# Substitutions in a minibinder against a flavin reductase like protein

The target is a flavin reductase like domain-containing protein from Gammaproteobacteria.

Target sequence: MTQINQHRSLRDAFGQFATGVTVVTSRGQQGQPIGLTANSFASVSLEPPMVSWCIDKSSNRFAEFERADHYTISVLTAEQQAISNLFAMRSWDDTVFDDTEWFTGPNDVPQLPDVSARFHCQTTHRYAGGDHLIIVGTVLEFESTPKAPLLFFQGEYNALK

Starting binder, 63 residues: NPNLSPRARATYEERLAELLQMLADVRAEIQSSDPGDRDYMDYVYEYEADTLAKIANVQQQLQ

Predicted complex (target, then binder):
């Protein structure tokens, strides 16, 4: 089996692990709001409170998130598939926040309304993870509101039940 | 790009080298694969297109 063929099989195997969907937001180099969709969110620690997520080294936003001192992770609801698509397809677009509701949160970091949970983070560690960077942050503030989650499974969006 | 940190620049340069190798690998896979296996051919063409898009993104960041 070639490496290319093995990548297909590995990606399919990864897809058997159902995840939630998040949008990670921060400020770009010119102070503009930036964001990208990610399904790699994980809790790491309660004490200190820490979370992780992974950014693709080929992302248009890699350099900006790599240098960011603060960011916010928003856990999307089942009603927010359009927001997920917006930040998956248009993370490169400096005007993307003109097409969705948002507000300025702690440390001047943009945040999205009506989400199931929000974690405002200070970047603490950056670890190499092959073609991704693993970003670990300390949670400075968080909120949650019980809502049906947006899910990602087998390369497609899904919902509970 | 004068706005890249040395660490970010080094990461992009290493990633570009990896992507160029991946492009060569998938092109060899396309050449050696059964053109009648339409499901697999669709996969390898999508892989090539995705790799080319990633190369373009990284090159743009390095300029």
């Amino acid at each position: 089996m070639t490496q290319i063929n093995q990548h297909r099989s590995l990606r399919d195997a990864f897809g058997q692990f159902a995840t939630g969907v998040t949008v990670v937001t921060s400020r770009g180099q010119q102070g503009q709001p930036i964001g990208l969709t990610a399904n790699s969110f994980a809790s790491v620690s309660l004490e200190p409170p820490m979370v992780s997520w992974c950014i693709d080294k080929s992302s248009n936003r890699f350099a900006e998130f790599e240098r960011a001192d603060h960011y916010t992770i928003s856990v999307l609801t089942a009603e927010q598939q359009a927001i997920s698509n917006l930040f998956a397809m248009r993370s490169w677009d400096d005007t993307v926040f003109d097409d969705t509701e948002w507000f300025t949160g702690p440390n001047d970091v943009p945040q999205l309304p009506d989400v199931s949970a929000r974690f405002h983070c200070q970047t603490t560690h950056r670890y190499a993870g092959g073609d991704h960077l693993i970003i670990v942050g300390t949670v400075l503030e968080f909120e949650s509101t019980p809502k049906a989650p947006l899910l990602f499974f087998q390369g497609e969006y899904n919902a509970l039940k | 790009n004068p706005n890249l940190s040395p660490r970010a620049r080094a990461t992009y340069e290493e990633r570009l080298a990896e992507l160029l190798q991946m492009l060569a690998d998938v092109r060899a896979e396309i050449q050696s694969s059964d053109p009648g296996d339409r499901d697999y051919m669709d996969y390898v063409y999508e892989y090539e297109a995705d790799t080319l898009a990633k190369i373009a993104n990284v090159q743009q960041q390095l300029q």

All structures and effects on binding described here are computational predictions, not measurements.

## 1. Y12A/E29I/Y47H

The variant Y12A/E29I/Y47H is predicted to bind far worse than the starting design. Originally, binder Y12 lies against target F62 and A63 and hydrogen bonds to the backbone of S59 and A63, while binder E29 and Y47 hydrogen bond to target T2 and H7, respectively. Alanine and isoleucine side chains cannot form such bonds, a plausible cost, although the variant has no reliable pose to inspect.

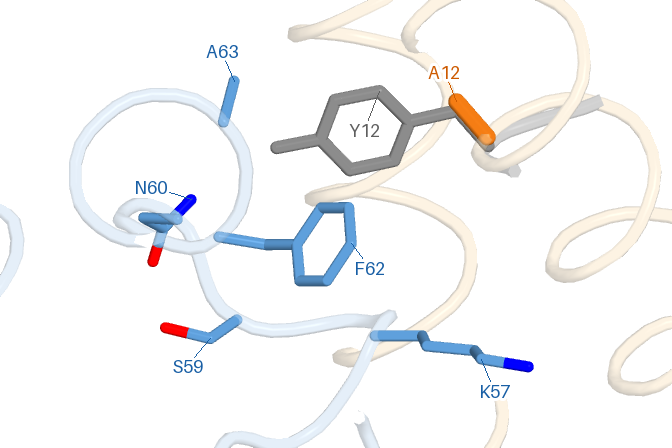
Y12A, overlaid on the earlier pose, with the old side chain gray, the new one orange and target K57, S59, N60, F62 and A63 blue. These views use one predicted model apiece and draw its polar contacts as dashes; a bond that most other predictions lack is treated as absent in the text.

## 2. T11S/D39N/V44P

For T11S/D39N/V44P, the predicted effect is strongly negative, and the binder's placement is uncertain. Serine trims a side chain that rests on target K57 and F62, and asparagine removes the charge that pairs with target R8. Binder V44 only grazes target I4, but proline there may distort the binder's second helix.

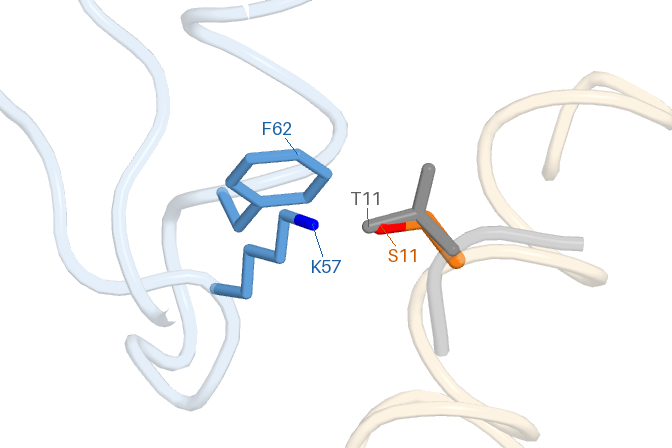
T11S beside target K57 and F62.

## 3. Y12L/D39I/Y47R

Y12L/D39I/Y47R is also predicted to bind far worse. It removes the aromatic rings that meet target F62 and A63 at one patch and I4 and H7 at another, along with the salt bridge to target R8. Any of these losses could matter, and no dependable model of the complex distinguishes them.

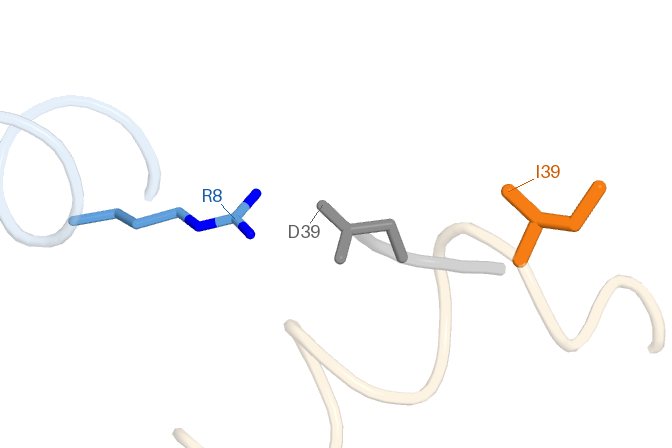
D39I, overlaid on the earlier pose, with target R8.

## 4. D25N/Y40L/K54R

D25N/Y40L/K54R has a large negative predicted effect. In the running best, binder D25 skims target Q3 and I4, binder Y40 rests on target N5, and binder K54 on target S58. Leucine and arginine may fit these surfaces less well, but the variant cannot be placed reliably, so the cause remains open.

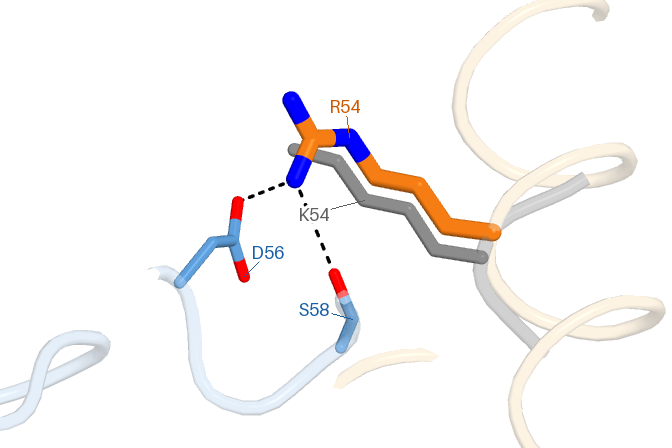
K54R near target D56 and S58.

## 5. L4V/S5D/Y12F

With L4V/S5D/Y12F, predicted binding is far worse and no clear pose emerges. Phenylalanine keeps the ring of binder Y12 but lacks its hydroxyl, the likely partner for the target backbone. Aspartate at binder position 5 could also repel nearby target E66, while binder L4 has little contact to lose.

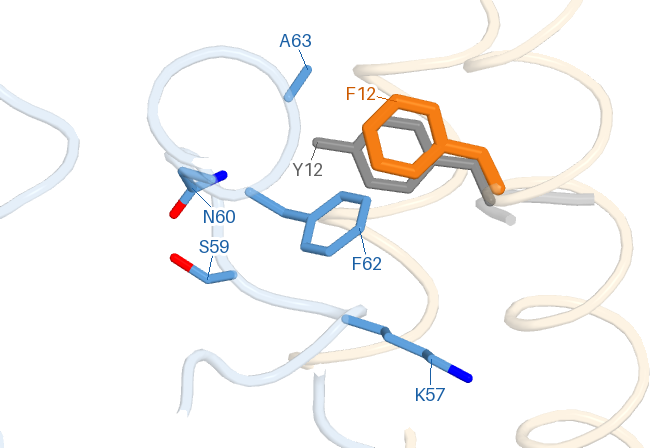
Y12F, overlaid on the earlier pose, with target K57, S59, N60, F62 and A63.

## 6. T11L/E29M/Y47V

The predicted effect of T11L/E29M/Y47V is again strongly negative. Methionine and valine cannot reproduce the side-chain hydrogen bonds to target T2 and H7, and valine offers target I4 less surface than tyrosine does. With the pose unresolved, the fit of leucine against target K57 and F62 cannot be judged.

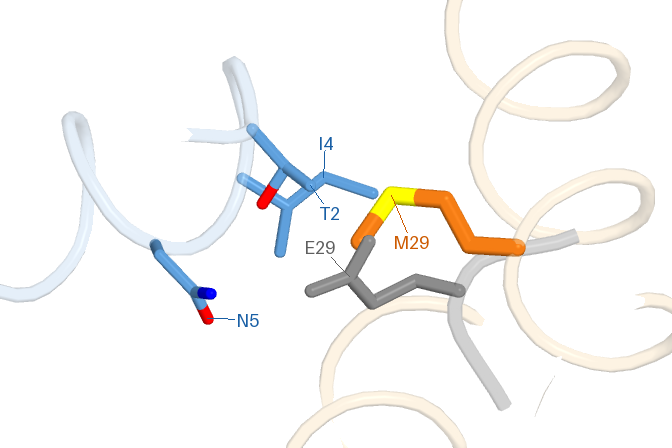
E29M with target T2, I4 and N5.

## 7. S5T/T11I/Q61A

S5T/T11I/Q61A is predicted to bind better and becomes the running best. Binder I11 contacts target K57 and F62 as threonine does, but its fully nonpolar side chain plausibly suits the aromatic ring and the lysine's hydrocarbon stem better. Binder position 5 still only brushes target E66, and A61 gives up a marginal contact with target N60.

Elsewhere, hydrogen bonds appear from the backbone of binder N3 to target R67 and from binder N57 to the backbone of target S58. Binder A8 leaves target A63, and Y12 loses its bond to target S59. The gain cannot be assigned to any one substitution.

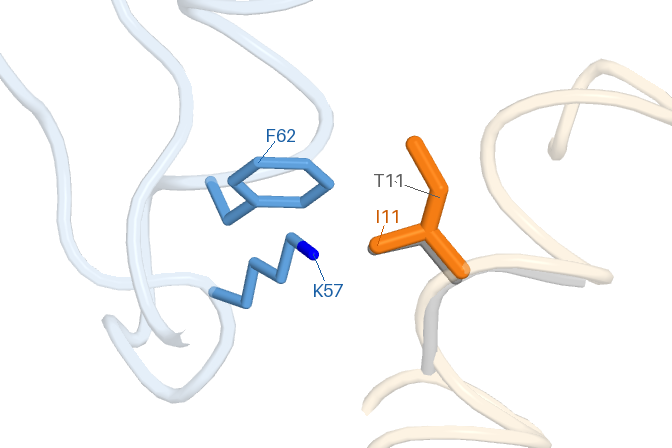
T11I beside target K57 and F62.

## 8. N1Q/P2N/R38E

Against the new running best, N1Q/P2N/R38E has a negative predicted effect. None of the original residues touches the target consistently. Binder N2 now rests on target Q29, Q1 grazes target N60, and E38 makes no stable contact, so the contacts do not explain the decline.

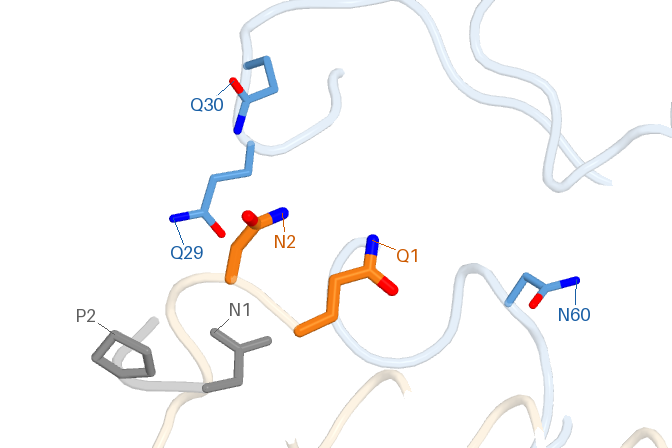
N1Q and P2N with target Q29, Q30 and N60, the old binder overlaid on the new pose.

## 9. D39E/Y43D/V44L

D39E/Y43D/V44L is predicted to bind far worse. Binder Y43 lies across target I4 and R8 and hydrogen bonds to their backbone. Aspartate loses those bonds but takes over the salt bridge to R8, as position 39 disengages. Although binder L44 now meets target I4, hydrogen bonds to target T2, S58 and R67 disappear. A relocated charge pair seems a poor replacement for the tyrosine.

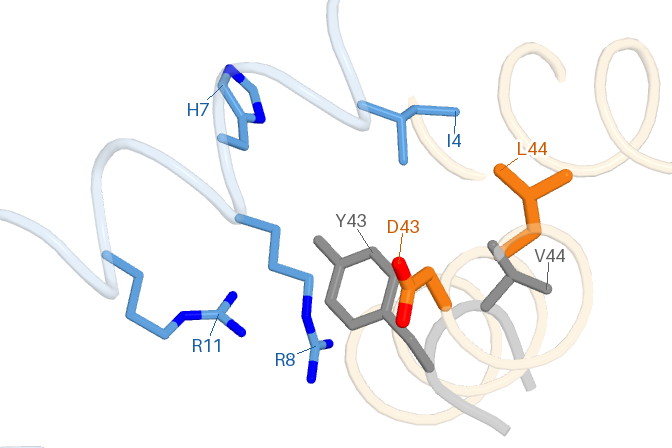
Y43D and V44L with target I4, H7, R8 and R11.

## 10. A8V/Y12F/Y43F

For A8V/Y12F/Y43F, the predicted effect is strongly negative, with no trustworthy pose. Both rings remain, which suggests that the tyrosine hydroxyls matter for bonding to the target backbone at A63, I4 and R8. Valine near target E66 could also contribute, being bulkier and less suited to a helix than alanine.

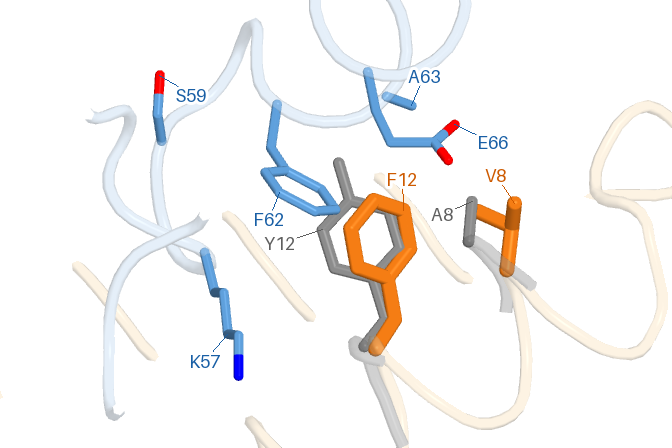
Y12F and A8V, overlaid on the earlier pose, with target K57, S59, F62, A63 and E66.

## 11. L4V/I11V/K54L

Predicted binding is far worse for L4V/I11V/K54L. Binder V11 still meets target K57 and F62, L54 still meets target S58, and position 4 shifts its light touch from target A63 to Q29. Binder N57 loses its bond to target S58, but other contacts form with target S58, S59 and A63. These exchanges hardly explain so large a drop; a smaller side chain at 11 or the missing charge at 54 may contribute.

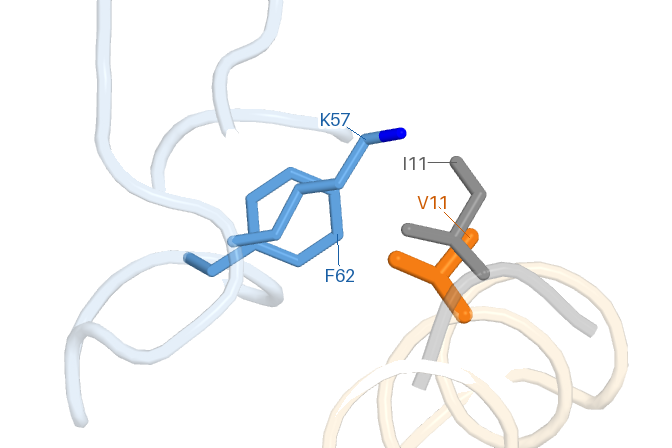
I11V beside target K57 and F62.

## 12. R7Q/D25E/D39E

R7Q/D25E/D39E has a large negative predicted effect. Neutral glutamine forfeits the salt bridge between binder R7 and target E66. Binder E39 keeps the pairing with target R8 and E25 stays peripheral, so the lost bridge is the likeliest cause, though it is not tested alone.

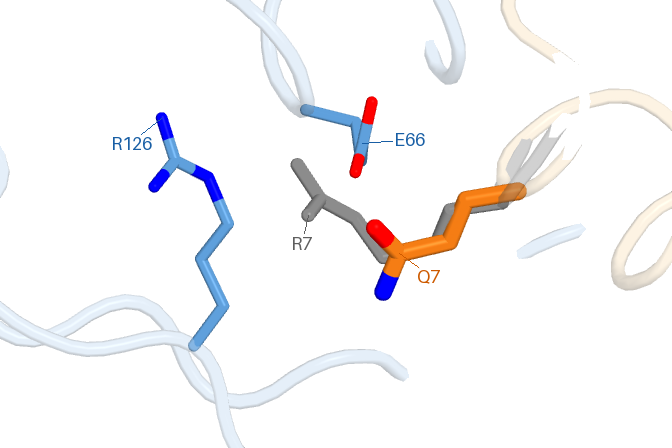
R7Q with target E66 and R126.

## 13. A17P/D25E/A53Q

The predicted effect of A17P/D25E/A53Q is positive, and all three substitutions join the running best. Binder positions 17 and 53 have no stable target contact before or after, and E25 skims target Q3 and I4 just as aspartate does.

The differences lie elsewhere. Binder T5 and A8 settle against target E66, R15 trades contact with target K57 for a hydrogen bond to target S58, and binder N57 loses its bond to target N60. Proline may adjust the first helix and reposition its contacts, but this is only an inference.

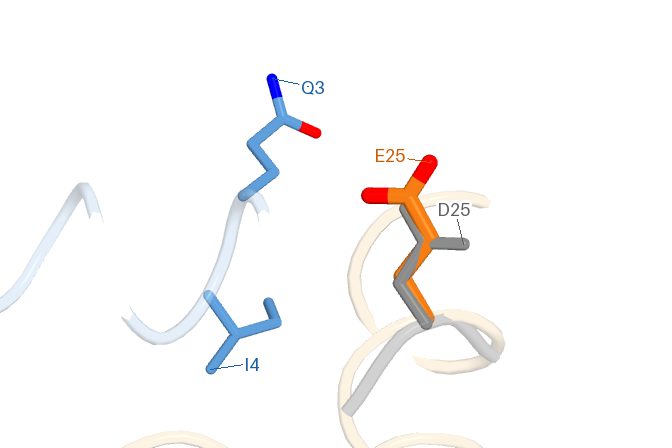
D25E near target Q3 and I4.

## 14. L4F/R7H/Y40K

L4F/R7H/Y40K is predicted to bind far worse than the updated running best, and its position on the target is unclear. Histidine, shorter and mostly neutral, is unlikely to maintain the salt bridge from binder R7 to target E66. Lysine replaces the ring resting on target N5, and phenylalanine adds bulk near target A63.

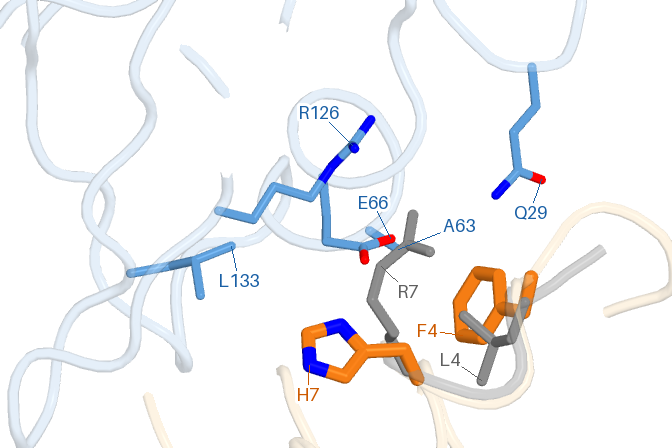
R7H and L4F with target Q29, A63, E66, R126 and L133.

## 15. L4T/Y12N/N57Q

With L4T/Y12N/N57Q, the predicted effect is strongly negative. Asparagine can hydrogen bond but lacks the reach and ring that binder Y12 brings to target F62 and A63. Glutamine lengthens a side chain already bonded to the backbone of target S58. Without a reliable pose, both explanations are tentative.

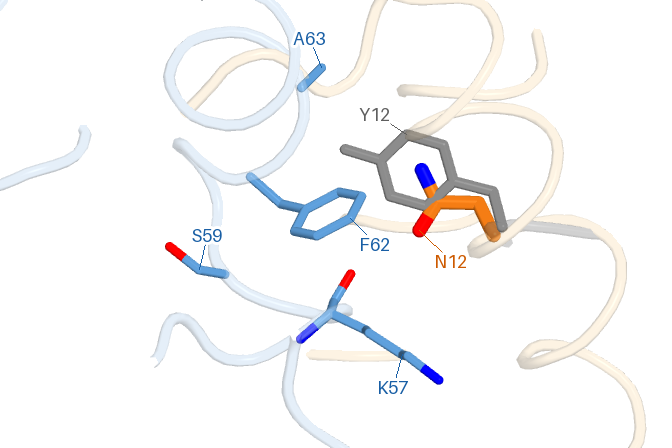
Y12N, overlaid on the earlier pose, with target K57, S59, F62 and A63.

## 16. N3T/L4Y/T5R

N3T/L4Y/T5R is predicted to bind far worse. Binder T3 gains a hydrogen bond to target Q29 and Y4 rests on target A63, but the loop loses its hydrogen bonds to target E66 and R67. Binder R5 approaches target R126, a potentially repulsive pairing, although binder R7 no longer has its charge there. Binder R15 also loses its bond to target S58. The added packing apparently fails to compensate.

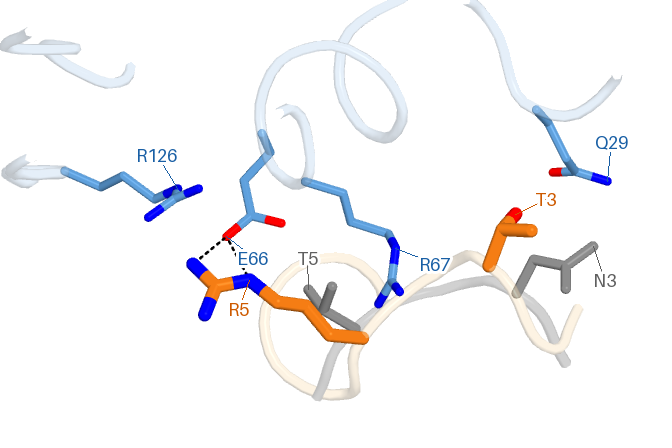
T5R and N3T with target Q29, E66, R67 and R126.

## 17. E25T/Y40W/Y43L

E25T/Y40W/Y43L has a strongly negative predicted effect. Binder W40 and V44 add contact with target I4, and T25 remains peripheral. Binder L43 still touches target I4 and R8 but loses the tyrosine's backbone bonds and its contact with target R11. Hydrogen bonds to target T2 and S58 also vanish, suggesting that nonpolar contact alone is insufficient here.

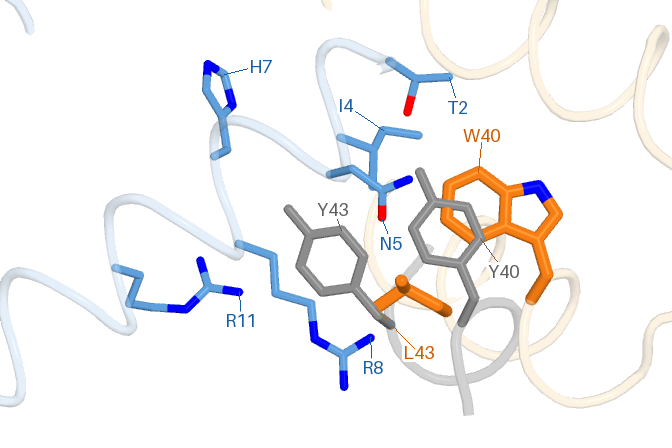
Y43L and Y40W with target T2, I4, N5, H7, R8 and R11.

## The resulting design and the target's preferences

The overall best carries S5T/T11I/A17P/D25E/A53Q/Q61A, from variants 7 and 13. It is predicted to bind far better than the start, with a confidently modelled interface.

Final sequence: NPNLTPRARAIYEERLPELLQMLAEVRAEIQSSDPGDRDYMDYVYEYEADTLQKIANVQQALQ

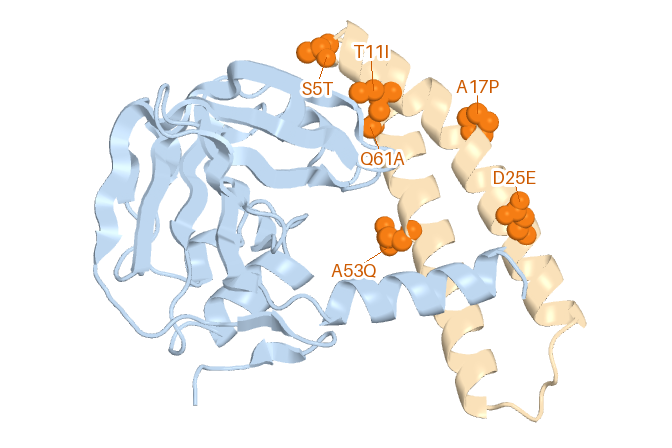
The final complex, with the target pale blue, the binder pale orange and side chains that differ from the start as orange spheres.

The predictions favor a binder that engages two patches, although grouped substitutions leave each individual preference uncertain. At the target's N-terminal segment, they favor tyrosines at binder positions 40, 43 and 47, the latter two combining packing with hydrogen bonds. Nonpolar binder V26 covers target I4, and binder E29 bonds to target T2.

Across target residues 56 to 67, they favor binder Y12 and nonpolar I11 against target F62, and positive R7 and small, polar T5 beside target E66. Binder K54 pairs with target D56, binder R15 and N57 hydrogen bond to target S58, and the backbone of binder N3 bonds to target R67.

The predictions argue against replacing the interface tyrosines, even with other aromatic residues, removing the charge at binder position 7, or adding positive charge near target R126. They do not reward extra packing that comes at the expense of the tyrosines' hydrogen bonds.